Student: The target is the large ribosomal subunit protein uL22 from Desulfatibacillum aliphaticivorans: MQVKATAKYMRVSPQKVRKVADAVKGKPVEAGLNVLQFMPQKSAAMIAKVIRSAVANAEVGGVDVDDLVIKGVIADQGPTLKRFRARAQGRGARILKRTSHITVVLEQ

The starting binder is a nanobody: QGQLVESGGGLVQPGGSLRLSCADAGSTFAIAILAWYRQAPGKERELVARILPNLSTSYADFVKGRFTISRDNAKSTLYLQMNSLKPEDTAMYYCARLDIGEFSIRRYWGQGTRVTVSA

Predicted complex (target, then binder):
Amino acid sequence: MQVKATAKYMRVSPQKVRKVADAVKGKPVEAGLNVLQFMPQKSAAMIAKVIRSAVANAEVGGVDVDDLVIKGVIADQGPTLKRFRARAQGRGARILKRTSHITVVLEQ
Amino acid sequence: QGQLVESGGGLVQPGGSLRLSCADAGSTFAIAILAWYRQAPGKERELVARILPNLSTSYADFVKGRFTISRDNAKSTLYLQMNSLKPEDTAMYYCARLDIGEFSIRRYWGQGTRVTVSA
């Protein structure tokens, strides 16, 4: 039995999400949240929020959170934001700001 | 958090009704996910009904419209109205509260109240 939740347009790159995702993959939900609590990365709090959403979905569907394991955290590429930064020589530099769609999959 | 105390169980004939109550002394009752579980002799504990803070409910298939879960946040009390009781409903009934924090998930259980359905 799998239960999912997705957060779209998160202001974090998919690569940064995947680094944190590896730390919680395969863990029981409570253990995974505990790991995320002590990680300094911005994406850890984002993933924890998506995990909480997936747990709420599981509880609505009658699945007990104590029976759930984090099957995976999937980072899909979202829109890339483009910005300009002025340089000392008067030419602007393009800066790319990536976004992600974060999906947490819980499995019984 | 608080302690959950069930009441309202007892002996009833088939087709009868009982209303279970669960009092919660904890301060987070209104925002918690609440549920009733049951455990019959020799069987595993199973979900009976669940109610969310927004009052959305779900029921196990075996309930088939016979039971109604409700909550009274002003009294910090969870209820289970059980109608059309059958012998297979005989079990210890448990109140449960699920607290979802920012980085923690905790479930709390009451001691249970016994329901016996027999002629």

How does it sit?

Tutor: Every structure and outcome here is predicted rather than measured. Numbering runs sequentially along each chain. The binder's CDR3 lies against target helices, with F103 on L36, Q37 and A48, I105 on L33, V55 and V65, and R107 forming salt bridges to E59, D64 and D66. Binder I33, R50 and L98 also gather around target E59.

Student: Would I regret ordering R50L?

Tutor: Probably; predicted binding gets worse. This CDR2 arginine forms a salt bridge with target E59, hydrogen-bonds to its backbone and rests against G62. Leucine's side chain can make neither polar bond, which may be why the variant has no reliable pose.

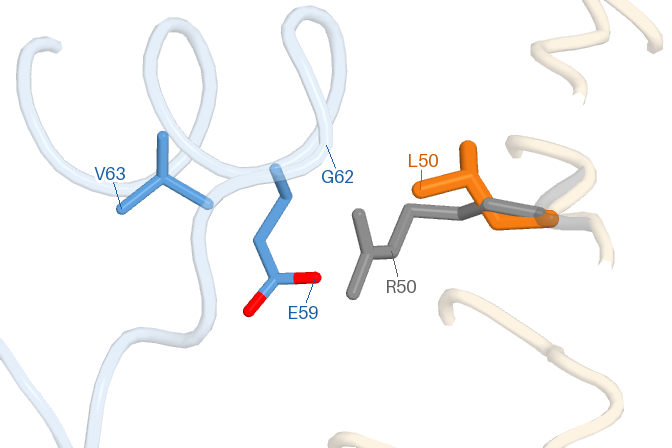
R50L laid onto the earlier pose near target E59, G62 and V63, with the old side chain gray, the new one orange and target residues blue. Each close-up shows one of several predicted models, with close polar atoms joined by dashes; the description keeps to bonds found in a majority of the models.

Student: Is E102I an improvement over the working design?

Tutor: No, a predicted step backward. E102 in CDR3 hydrogen-bonds through its backbone to target R52. Isoleucine could keep that bond in principle, yet the binder's placement becomes uncertain. Perhaps a branched, nonpolar side chain disturbs the loop.

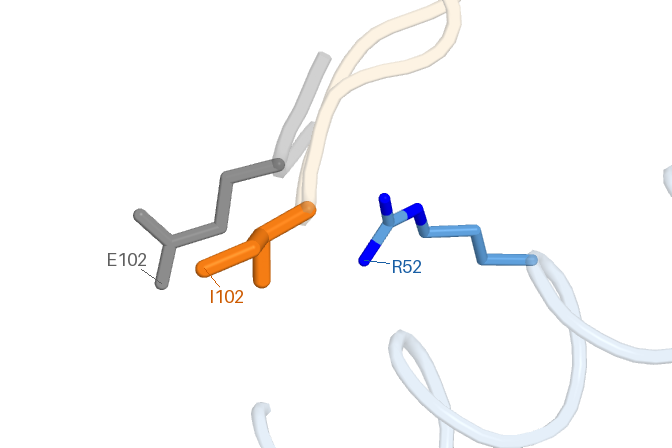
E102I beside target R52.

Student: Predict the effect of I105V on complex formation.

Tutor: It is predicted to be favored, so V105 enters the working design. Valine, one carbon smaller, keeps the CDR3 contacts with target L33 and V65 but loses V55. It may fit this hydrophobic patch with less crowding.

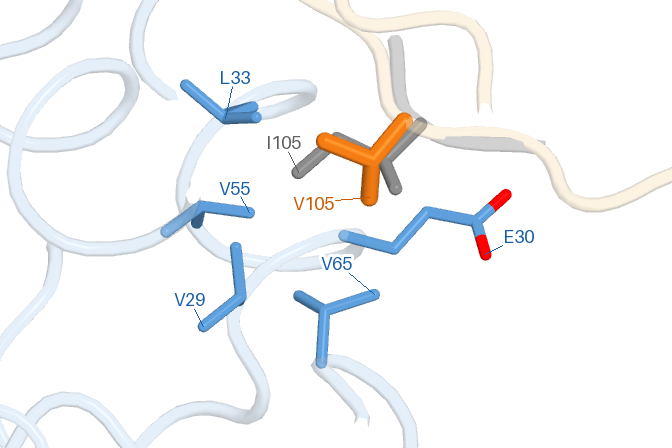
I105V among target L33, V55 and V65.

Student: Rate L52F: helps, hurts, or neutral?

Tutor: It helps predicted binding and is carried forward. In CDR2, leucine contacts target V60, while phenylalanine reaches both V60 and E59. The broader ring plausibly covers more of the helix surface.

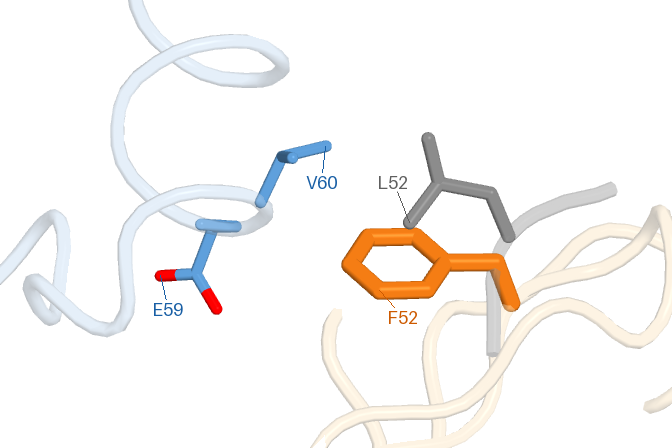
L52F beside target E59 and V60.

Student: Is F103L an edit I'd regret?

Tutor: Probably; modelled binding gets far worse. In the working design, this ring spans target L36, Q37, A45 and A48. With leucine, no convincing complex emerges, suggesting that hydrophobicity alone cannot replace a large, flat ring lying over small alanines.

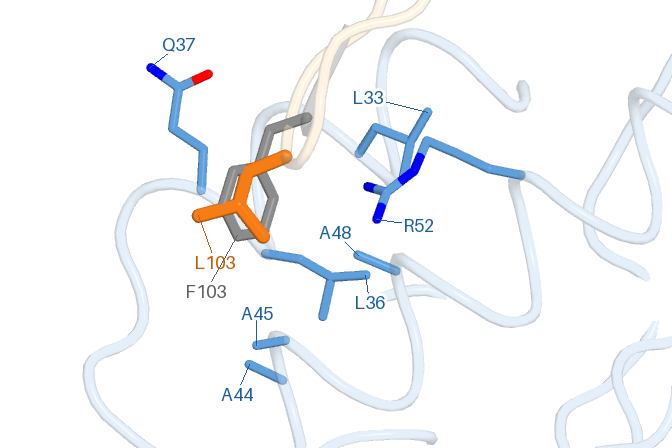
F103L near target L36, Q37, A45 and A48.

Student: Does S104R improve on the working design?

Tutor: No, it's a large step backward in the prediction. This CDR3 serine only grazes target L33, and with arginine the binder finds no clear position. That light contact explains little, though the loop may lack room for a long side chain.

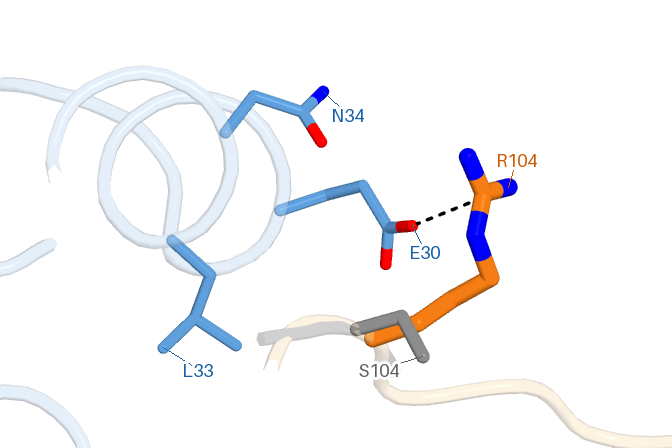
S104R near target E30, L33 and N34.

Student: What do L98N and I100E together do to complex formation?

Tutor: It is predicted to be strongly disfavored. Binder L98 rests on target E59 and V65, and binder I100 on target R52 and V55. Making both CDR3 residues polar leaves no dependable pose, probably through lost hydrophobic packing, but their effects cannot be separated.

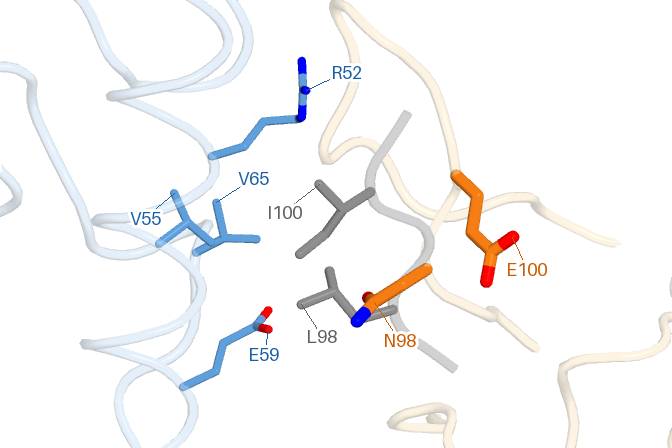
L98N and I100E near target R52, V55, E59 and V65.

Student: How does E102L with F103Q rate?

Tutor: It hurts predicted binding badly. The original residues supply the backbone bond to target R52 and the ring over the L36 patch; the variant cannot be placed reliably. Losing the ring may be enough, judging by F103L, but E102L could contribute.

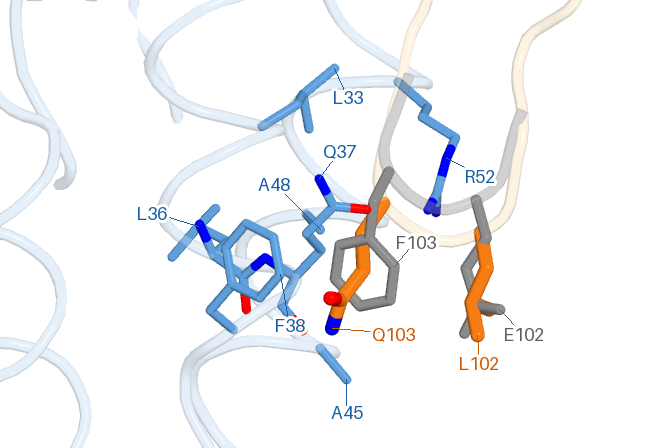
E102L and F103Q near target L36, Q37, A48 and R52.

Student: Would I regret ordering L55G with V105I?

Tutor: Probably; binding is expected to worsen. Binder position 55, in CDR2, makes no lasting contact as leucine or glycine. Isoleucine at 105 regains target V55 alongside L33 and V65. The result agrees with the earlier preference for valine, although glycine might also loosen CDR2.

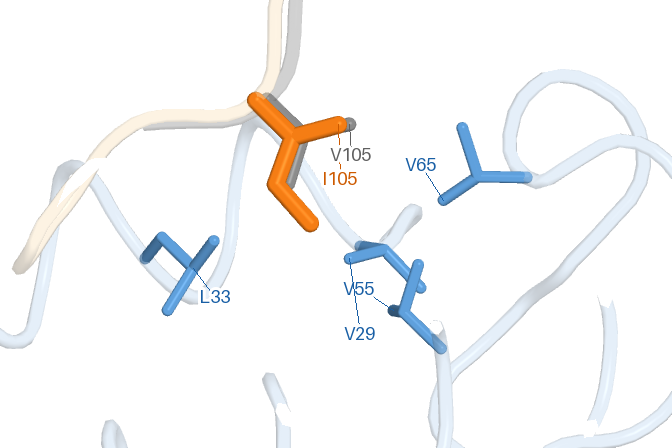
V105I among target V29, L33, V55 and V65.

Student: Is I33P an improvement?

Tutor: No, a large predicted setback. The CDR1 isoleucine leans on target E59, whereas proline holds no steady contact. Binder V105 gains target V55, but binder Y37 and R50 lose their hydrogen bond and salt bridge to target D64. Proline may distort the backbone and shift the interface.

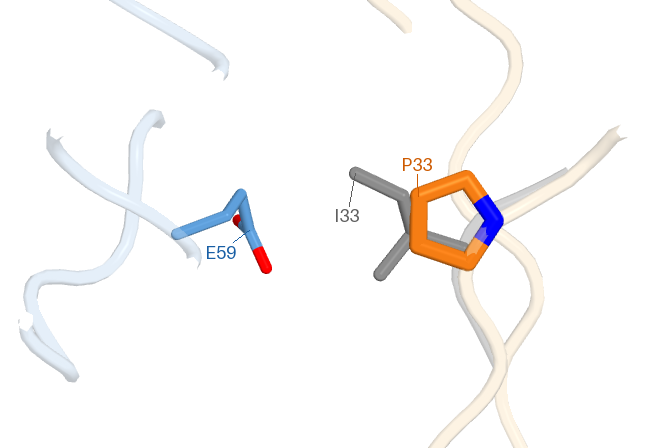
I33P beside target E59.

Student: Predict the outcome of L98F with S104D.

Tutor: Complex formation is predicted to be heavily disfavored. The leucine sits against target E59 and V65, and the serine brushes L33; after both edits, the pose is unresolved. A crowding ring, a new negative charge near an acidic surface, or both could be responsible.

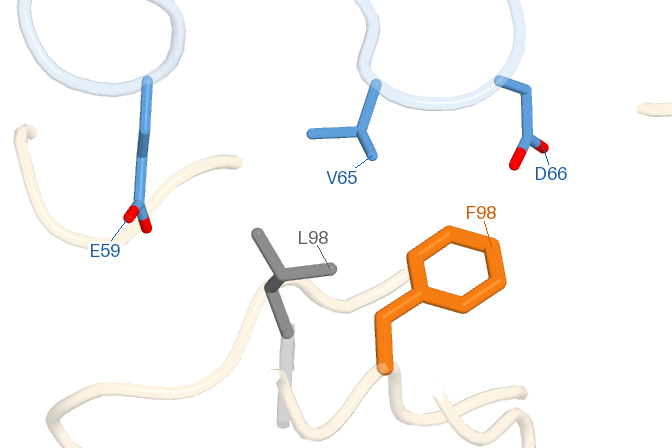
L98F near target E59, V65 and D66.

Student: Does F103R help, hurt, or do neither?

Tutor: It hurts greatly in the model. The ring's contacts with target L36, Q37, A45 and A48 give way to an uncertain pose. Arginine is large too, but its flexible, charged side chain seems ill suited to this mostly nonpolar patch.

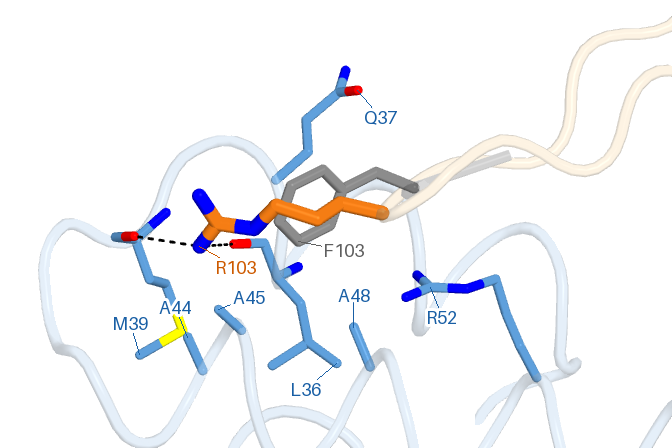
F103R near target L36, Q37, A45 and A48.

Student: Is S104V with R106N something I'd regret?

Tutor: Probably; computed binding gets much worse. In CDR3, S104 skims target L33 and R106 forms a salt bridge with target E30. The variant has no trustworthy pose. Valine adds branching and asparagine removes the charge, and either might matter.

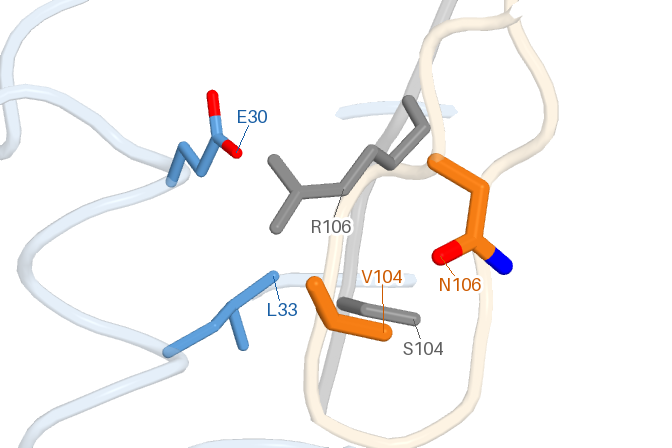
S104V and R106N near target E30 and L33.

Student: Is E102Q better than the working design?

Tutor: No, it's predicted to be on par, so E102 stays. Glutamine keeps the backbone hydrogen bond to target R52. Taken with E102I, this suggests that shape or polarity matters here more than negative charge.

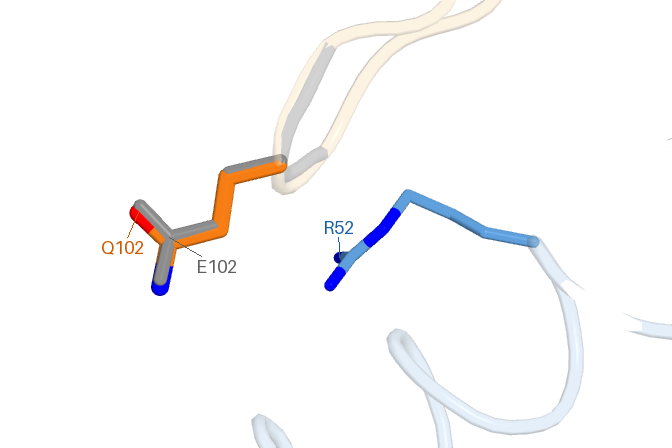
E102Q beside target R52.

Student: How do S58I and R106K affect complex formation?

Tutor: It is predicted to be strongly favored, and both join the working design. S58 in CDR2 bonds to the backbone of target V60 in the starting design but has no stable contact by now. Isoleucine lightly touches target E59, V60 and G62. Lysine at 106 trades the salt bridge with target E30 for a glancing contact, while binder R107 gains packing against target D66. These modest changes don't readily explain so large a gain, and neither edit can be credited alone.

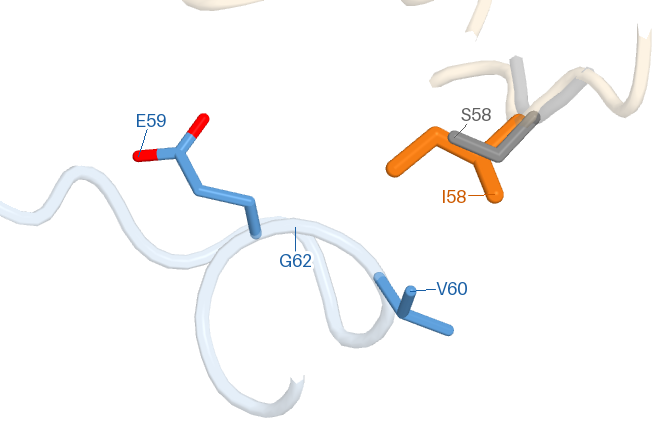
S58I near target E59, V60 and G62.

Student: Rate L98V with F103R.

Tutor: It hurts predicted binding severely, leaving no well-defined complex. Valine shortens the side chain that meets target E59 and V65, and arginine replaces the ring over the L36 patch. F103R is already very damaging alone, so the cost of L98V is unknown.

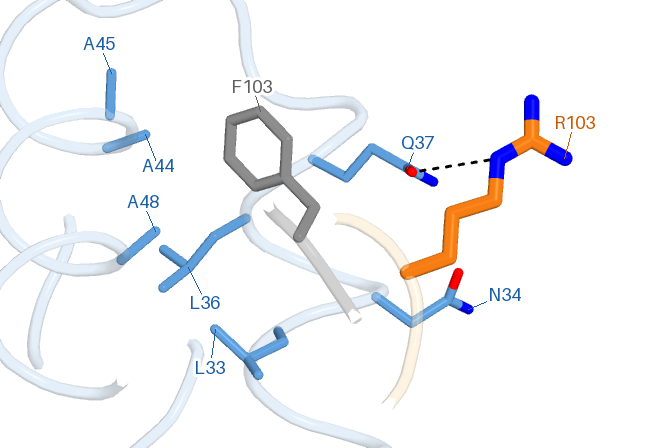
F103R near target L33, L36, Q37 and A48.

Student: Which design ranks highest overall?

Tutor: The one carrying L52F, S58I, I105V and R106K, which has a confidently modelled interface and is predicted to bind far better than the start: QGQLVESGGGLVQPGGSLRLSCADAGSTFAIAILAWYRQAPGKERELVARIFPNLSTIYADFVKGRFTISRDNAKSTLYLQMNSLKPEDTAMYYCARLDIGEFSVKRYWGQGTRVTVSA

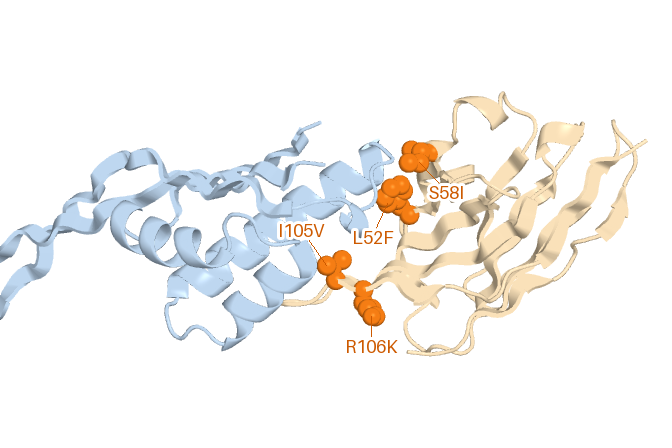
The final complex, with the target pale blue, the binder pale orange and side chains that differ from the start as orange spheres.

Student: What does this target want from a binder?

Tutor: The predictions favor nonpolar cover for its helices and positive charge beside its acidic residues. On the binder, that means phenylalanine at 103 over target L36, Q37, A45 and A48, another at 52 against target E59 and V60, and a compact valine at 105 against target L33 and V65. Binder I33, L98 and I100 add hydrophobic packing. Binder R50 and R107 pair with target E59 and D64, with R107 also reaching D66, while framework Y37 hydrogen-bonds to target D64.

Binder position 102 bonds through its backbone and accepts glutamate or glutamine, and I58 and K106 are favored as a pair. The predictions argue against leucine or arginine at 103, leucine at 50, isoleucine at 102, proline at 33 and arginine at 104, where the small serine remains the safest choice.